# A Nanobody Interface on a ChrR-like Cupin Domain

A single tryptophan stands out among the arginines, acidic residues and histidines of the binding site considered here. The target is a ChrR-like cupin domain-containing protein from unclassified Candidatus Rokubacteria, possibly one domain of it, and the binder is a 121-residue nanobody. Every structure and binding outcome described below is computed, and none has been measured.

Target sequence: MPADTPRSLFVDVAERPWQERRPGIHWKVLWEEGDRRAVLMRYAPGATIPRHRHLGDEQIFVLEGSVSDDAGTCTHGNYARRPPGCVHAVVSHDGALVLAIMTGATEPVEAVAPDG

Starting nanobody: EVQLVESGGGLVQAGGFLRLSCELRGSILSKAVIAWFRQAPGKEREFVAGMGSTTYYAEFVKGRFTISRDNAKSTVYLQMSSLKPEDTAIYFCARSDGGGTIFTPSDYDYWGRGTQVTVSS

Here is the predicted structure of the unmutated complex.
Amino acid sequence: MPADTPRSLFVDVAERPWQERRPGIHWKVLWEEGDRRAVLMRYAPGATIPRHRHLGDEQIFVLEGSVSDDAGTCTHGNYARRPPGCVHAVVSHDGALVLAIMTGATEPVEAVAPDG
Amino acid sequence: EVQLVESGGGLVQAGGFLRLSCELRGSILSKAVIAWFRQAPGKEREFVAGMGSTTYYAEFVKGRFTISRDNAKSTVYLQMSSLKPEDTAIYFCARSDGGGTIFTPSDYDYWGRGTQVTVSS
Repeated sequence: MPADTPRSLFVDVAERPWQERRPGIHWKVLWEEGDRRAVLMRYAPGATIPRHRHLGDEQIFVLEGSVSDDAGTCTHGNYARRPPGCVHAVVSHDGALVLAIMTGATEPVEAVAPDG
Repeated sequence: EVQLVESGGGLVQAGGFLRLSCELRGSILSKAVIAWFRQAPGKEREFVAGMGSTTYYAEFVKGRFTISRDNAKSTVYLQMSSLKPEDTAIYFCARSDGGGTIFTPSDYDYWGRGTQVTVSS
């Protein structure tokens, strides 16, 4: 096979480090290219993400537990999509493990810059 | 892969103007959150201005700096006016994937090498 032929990427999830993104929310980056990424997200029970806007697309599949926003709850074995422009706050009452496929950034809504 | 390249720094007299540029490579600017931070000697890196779907400014800017972008050139600008000696610092461009507040260095995942701004009195 020519050396420049694209190949499958296999990821040993146990070898990837958990990174804390906010209190009670960690993720593992499975792969990342430009503005695209796949992450495994872990929510501690009661963990929240305050209101934020998606600048790109997010697709999630819930592996354990559930996550909720104003529009509903995505439980174990189910899928949810956050299209570009989606604004919501997320909570996981009992905790969750979620596979997320994302493009673009998220940004907080109604954020106030600190004094400086 | 993702790279941020700052330019436009230099030496300027108080009251002067500078325009800093930050080119984003390997990512789509219109889907990104980009910010400028600065670090004066002996001080912590501090938020100056940021841009996502809207713009954000530190209070000390007081309307003197304007952040903007040109998506076709994949470049974010910081137009600096009424410069003061206190604005002397290395200015860094940074990109956030999200998940934080956007106002602290820990909210940012990719950093440029910085460009020096020196404002003489």

Numbering is sequential along each chain and follows no antibody scheme. Each variant is built on the current lead and compared with it, beginning with the starting nanobody. All substitutions are in the binder.

## The target's A105–P108 stretch and G34–D35 loop

V33F enlarges a CDR1 valine that rests against the target's A105. The variant is predicted to bind more tightly and becomes the current lead. F33 lies against the target's E107, as the binder's Y56 now does too, while the binder's I28 eases away from the target's D35. The ring probably covers the aliphatic stem of the glutamate, which valine is too short to reach.

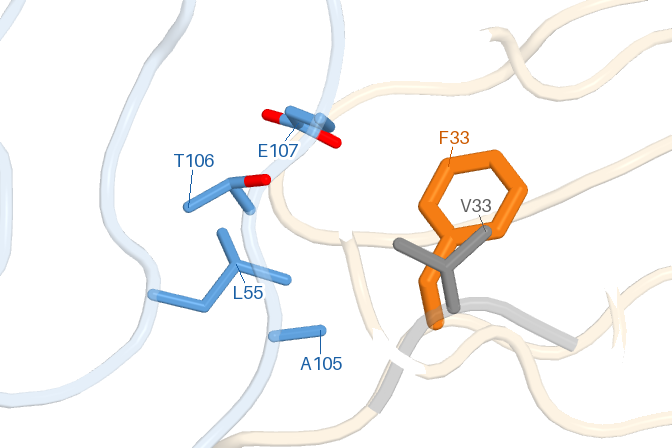
V33F beside the target's A105 and E107, with the old side chain in gray, the new one in orange and target residues in blue. Only one of the repeated predictions is pictured each time, with dashes for its possible hydrogen bonds; the text follows the consensus of the predictions, so the two can differ.

Next door, A32L replaces an alanine that only grazes the target's L55 and A105. The modelled interface deteriorates. L32 meets the target's D35, and the binder's S27 gains contacts with the same loop, so the contacts do not explain the result.

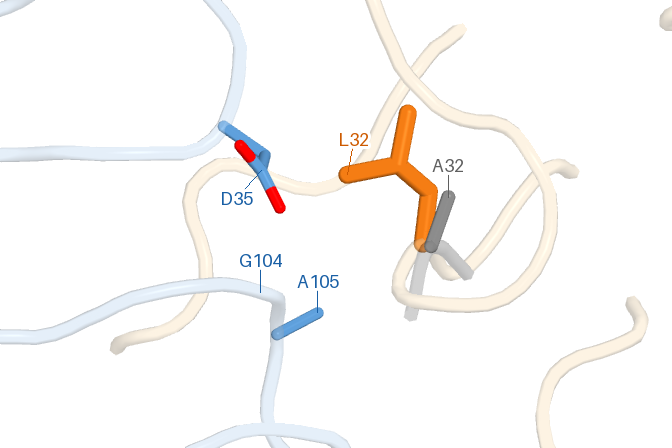
A32L near the target's D35, G104 and A105.

R95Y removes a CDR3 arginine that forms a salt bridge with the target's E32 and a hydrogen bond to the G34 backbone, close to the like charge of R37. The predicted loss is large, and the binder can no longer be placed reliably. Tyrosine lacks the charge and flexible reach that these interactions probably require.

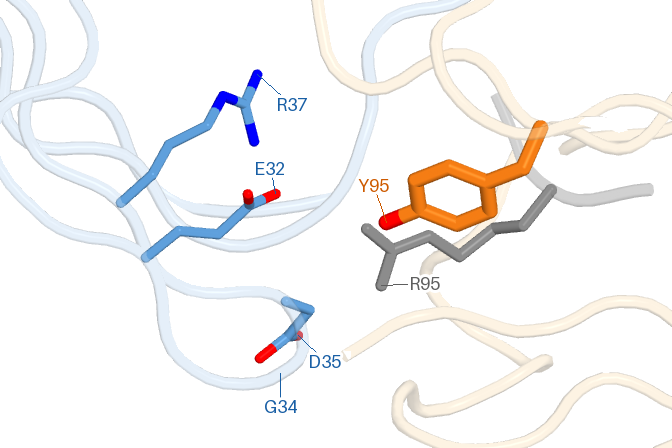
R95Y with the target's E32, G34, D35 and R37.

I28L+G52K+Y56N spans CDR1 and CDR2. I28 skims the target's D35, G52 skims L55 and E107, and Y56 leans on E107 while hydrogen bonding to the P108 backbone. This variant is expected to be a much weaker binder and has no dependable pose. Crowding at position 52 or removal of the ring at 56 could be responsible, but the effects cannot be separated.

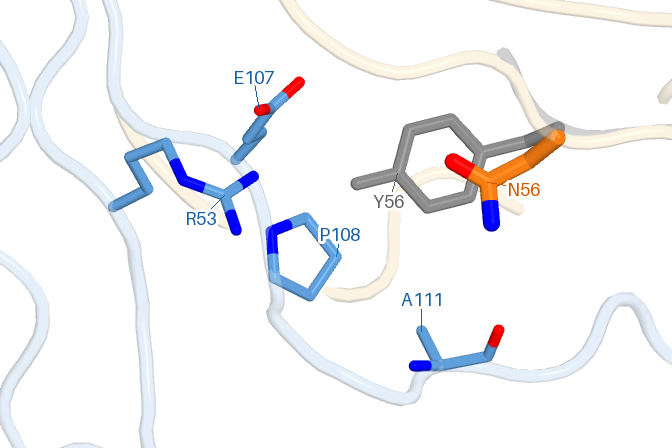
Y56N, laid onto the earlier design's pose, near the target's R53, E107 and P108.

G52F+E59K+Y110R alters the same glycine, a CDR2 glutamate touching the target's D115, and a CDR3 tyrosine in faint contact with E32. It is predicted to bind far worse, again with an uncertain placement. Both variants that enlarge G52 fare badly, which suggests limited room there, although neither changes it alone.

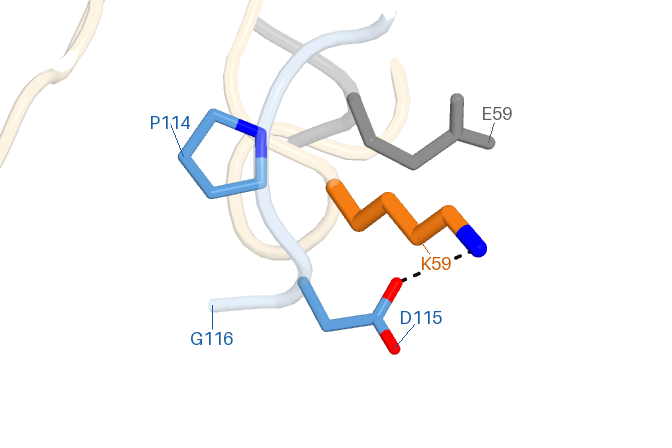
E59K beside the target's P114, D115 and G116.

## The binder's CDR1 and the base of CDR3

K31L+S53N+D97M changes a residue in each CDR. K31 shares a backbone hydrogen bond with the target's A105, S53 hydrogen bonds to R53 and E107, and D97 forms a salt bridge with R21. The modelled interface improves, and all three substitutions pass into the current lead.

L31 keeps the backbone bond and adds contact with the target's D35. N53 settles against R53 and L55, retaining a backbone bond to E107. M97 lies along D35, R37 and G104, with a backbone bond to R37. The binder's T54, G98 and G99 also gain backbone hydrogen bonds. A closer fit appears to outweigh the lost salt bridge, though no single substitution can take the credit.

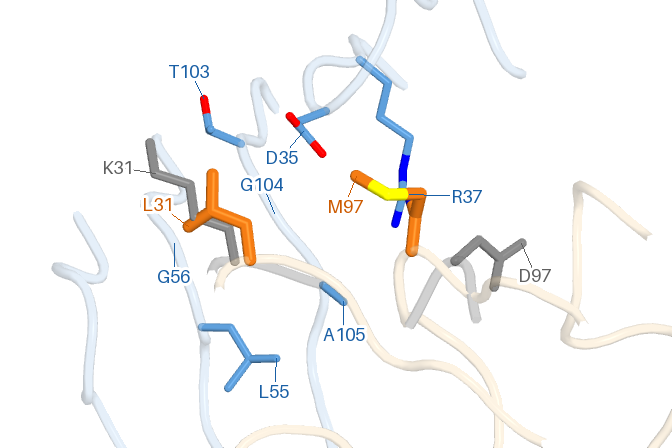
K31L and D97M among the target's D35, R37, G104 and A105.

L31F+R95K replaces the leucine touching the target's D35 and the arginine bonded to the G34 backbone. The result is a large predicted loss. F31 keeps its bond to A105 but turns toward G56 and T103, and K95 hardly reaches G34 and D35. Positive charge alone may be insufficient at position 95, although the phenylalanine could share the blame.

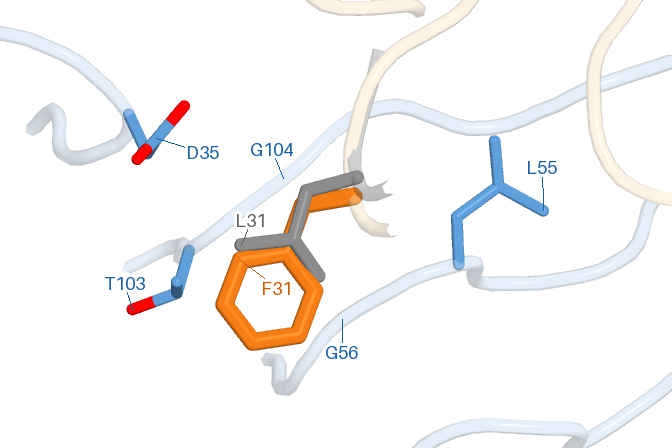
L31F with the target's D35, G56 and T103.

In L31Q+E59D+G100S, the leucine beside the target's D35 changes again, along with E59, which now has no persistent contact, and G100 of CDR3, whose backbone bonds to the target's R22. The variant is predicted to bind more weakly. Q31 moves to L55 and G56, D59 stays unengaged, and S100 merely brushes R21 and R22. The binder's G99 and S106 also lose backbone bonds, suggesting that CDR3 is less well seated.

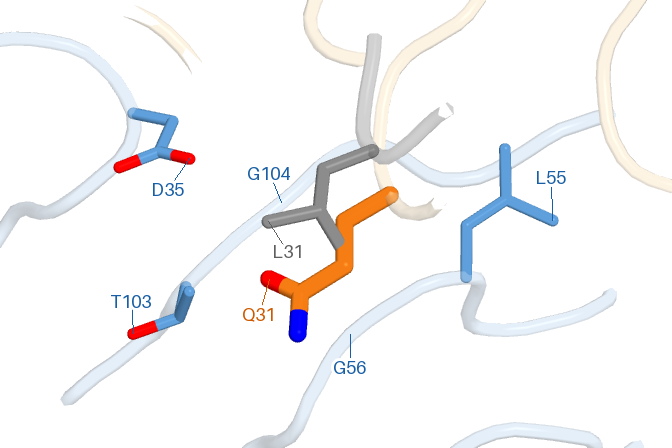
L31Q with the target's D35, L55 and G56.

R95Y returns on the current lead, where the arginine still bonds to the target's G34 backbone. The modelled interface deteriorates sharply. Y95 finds no lasting partner, and the binder's S27 loses its hydrogen bond to the target's D35. A new salt bridge between the binder's D109 and the target's R21 evidently fails to compensate.

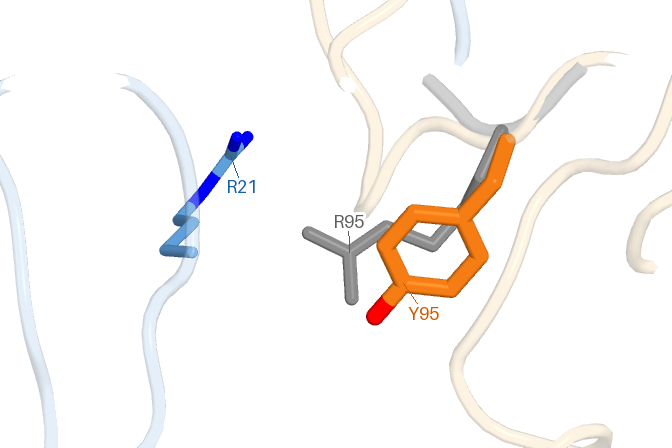
R95Y, with the old binder laid onto the new pose and the target's R21 drawn.

R95G removes the side chain that reaches the target's G34 altogether. It is expected to be a far weaker binder, and its position on the target is unresolved. Since glycine fares badly as well as tyrosine, excess bulk cannot be the whole explanation. The arginine itself probably anchors the interface.

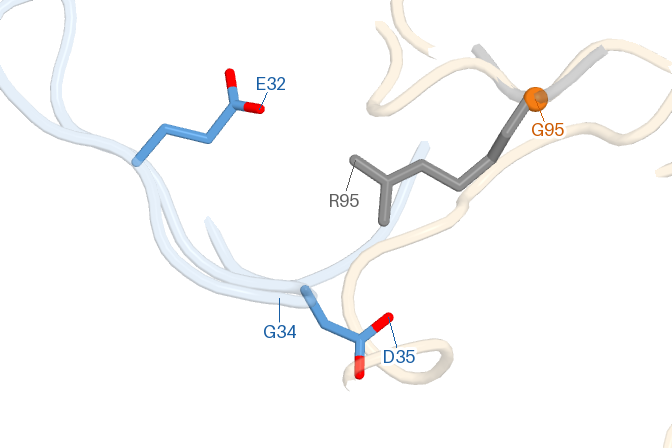
R95G, laid onto the earlier design's pose, near the target's E32, G34 and D35.

## CDR2 and the glycine-rich stretch of CDR3

N53L+Y56F makes two CDR2 side chains less polar. N53 touches the target's R53 and L55, while Y56 covers E107 and P108 and hydrogen bonds to the P108 backbone. Predicted binding is essentially unchanged, and the current lead is retained. L53 and F56 occupy the same surfaces, the backbone bond from position 53 to E107 survives, and the binder's T54 gains a hydrogen bond to E107. Shape seems to matter more here than the amide or hydroxyl.

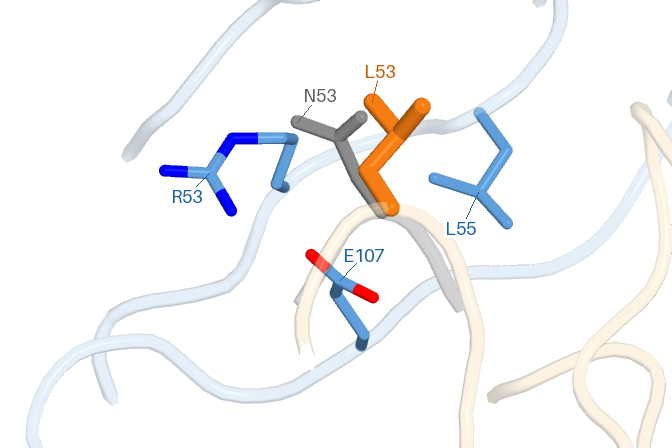
N53L beside the target's R53, L55 and E107.

G100A adds a methyl group to the glycine whose backbone bonds to the target's R22. It is predicted to bind worse. A100 touches the target's I49 and P50 instead, and the bond is gone. As with the earlier serine, a side chain may disfavor the backbone shape that this bond needs.

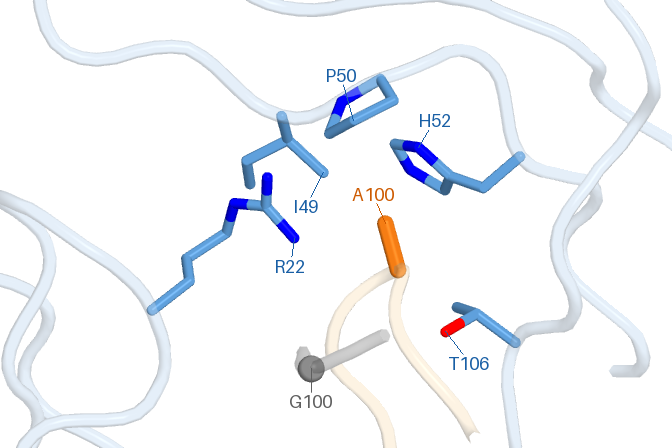
G100A, with the old binder laid onto the new pose, near the target's R22, I49 and P50.

G99Y+F103Y introduces two tyrosines into CDR3. G99 offers only a backbone bond to the target's T106, whereas F103 lies along A111 to P114. The outcome is a predicted gain, and this pair is carried into the current lead.

Y99 enters a pocket formed by the target's W27, M41, I49, H52, H54, E58, M102 and T106. It hydrogen bonds to E58, and its backbone bonds to R22 and T106. Tyrosine suits such a lining, with a ring for the nonpolar and aromatic walls and a hydroxyl for the carboxylate. Y103 keeps no stable contact, so pocket filling is the likelier cause, though neither substitution is tested alone.

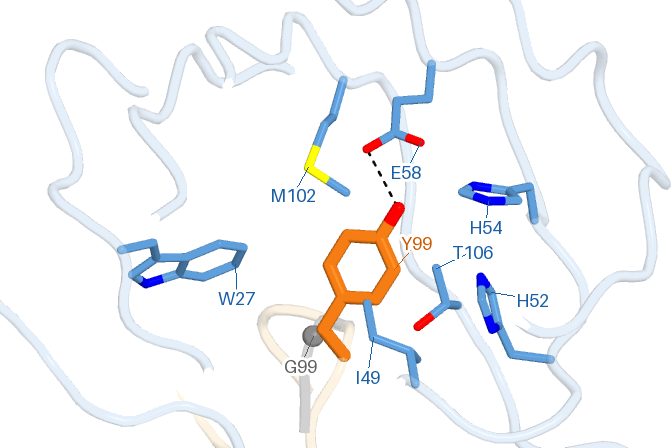
G99Y among the target's W27, I49, H52, H54, E58, M102 and T106.

A32Y+Y99D+D107W replaces that pocket tyrosine, the alanine grazing the target's L55 and A105, and a CDR3 aspartate at the fringe of R21. The variant is predicted to bind much more weakly and adopts a different pose. Y32 meets the target's W27, E32 and R37, and W107 meets R22 and P50. D99 touches I49 and H52 and forms a salt bridge with R21. Aspartate is probably too small and too charged for a pocket containing E58, but the rearrangement obscures individual effects.

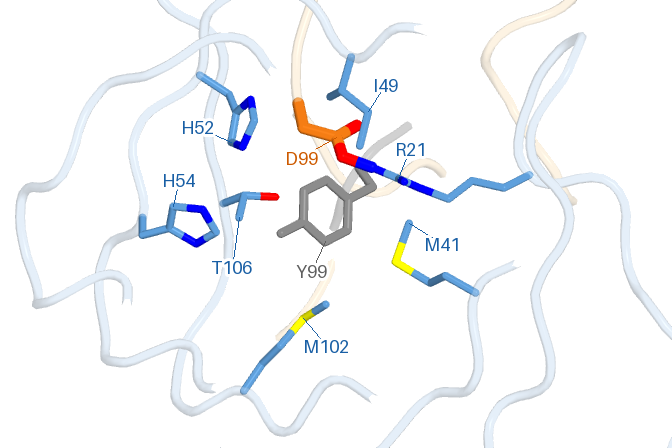
Y99D with the target's R21, I49, H52 and H54.

S27T+R95S+G98R changes three hydrogen-bonding residues. S27 bonds to the target's D35, R95 to G34 alongside its salt bridge with E32, and the G98 backbone to R21. A large predicted loss follows, with a shifted pose. R98 reaches the target's T106 and forms a salt bridge with E107, but T27 and S95 disengage, and the binder's I28 and L31 leave D35. Given the earlier variants, removing R95 may be sufficient explanation.

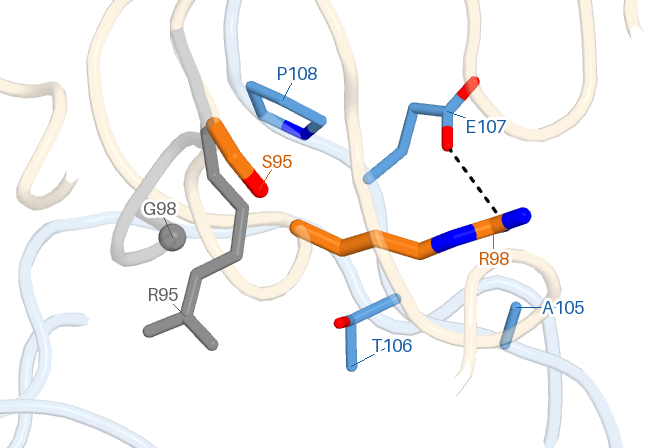
G98R and R95S, with the old binder laid onto the new pose, near the target's T106 and E107.

G100K puts a long, positive side chain on the glycine bonded to the target's R22. The modelled interface deteriorates. K100 lies against the like-charged R21, the backbone bond disappears, and the binder's Y99 loses contact with the target's M41 and H52. Repulsion may contribute, but serine and alanine lose the same bond, which points to a need for glycine itself.

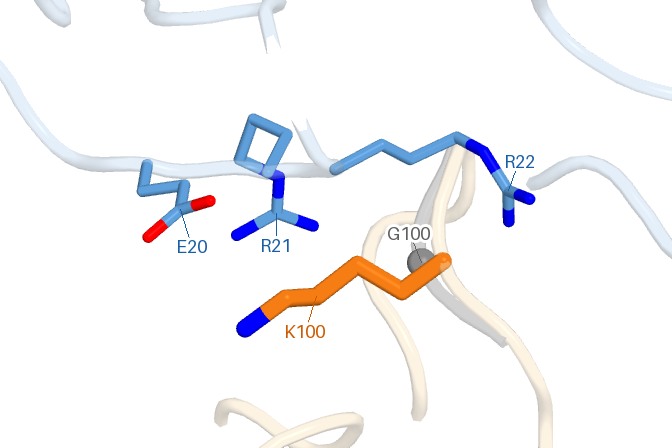
G100K beside the target's E20, R21 and R22.

## What the target asks of a binder

The best design overall carries K31L+V33F+S53N+D97M+G99Y+F103Y. It is predicted to bind far better than the starting nanobody, and its interface is modelled with confidence.

Final sequence: EVQLVESGGGLVQAGGFLRLSCELRGSILSLAFIAWFRQAPGKEREFVAGMGNTTYYAEFVKGRFTISRDNAKSTVYLQMSSLKPEDTAIYFCARSMGYGTIYTPSDYDYWGRGTQVTVSS

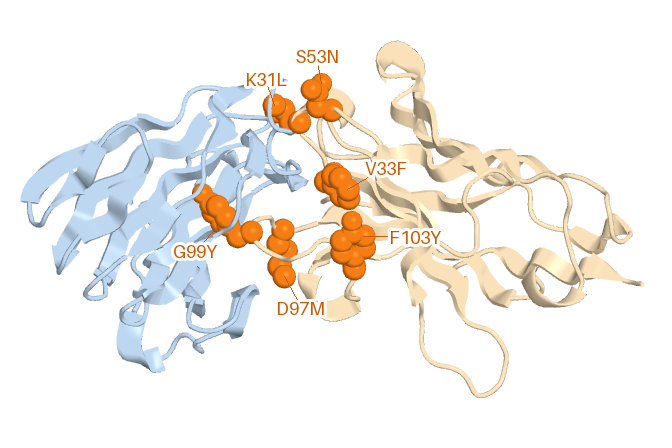
The whole final complex, with the target in pale blue, the binder in pale orange and side chains that differ from the start as orange spheres.

The predictions favor a binder anchored through CDR3. Arginine at position 95 engages the target's E32 and G34, and tyrosine at 99 fills the pocket around W27 and bonds to E58. Glycines on either side of that tyrosine make backbone bonds to the target's R21 and R22, with the evidence for glycine clearest at 100. Methionine at 97 adds a flexible, nonpolar surface against the target's R21 and W27.

Around this core, the models favor aromatic rings at binder positions 33 and 56 over the target's E107, and leucine at 31 beside D35. Position 53 appears to accept asparagine or leucine, and the ring at 56 seems able to do without its hydroxyl.

The changes to avoid, by these predictions, are replacing R95, adding a side chain at 100 and enlarging A32. Bulk at 52 and an acid at 99 are also suspect, though each appears only in combination. Despite the site's many charges, new salt bridges do not rescue variants that give up the arginine anchor or the filled pocket.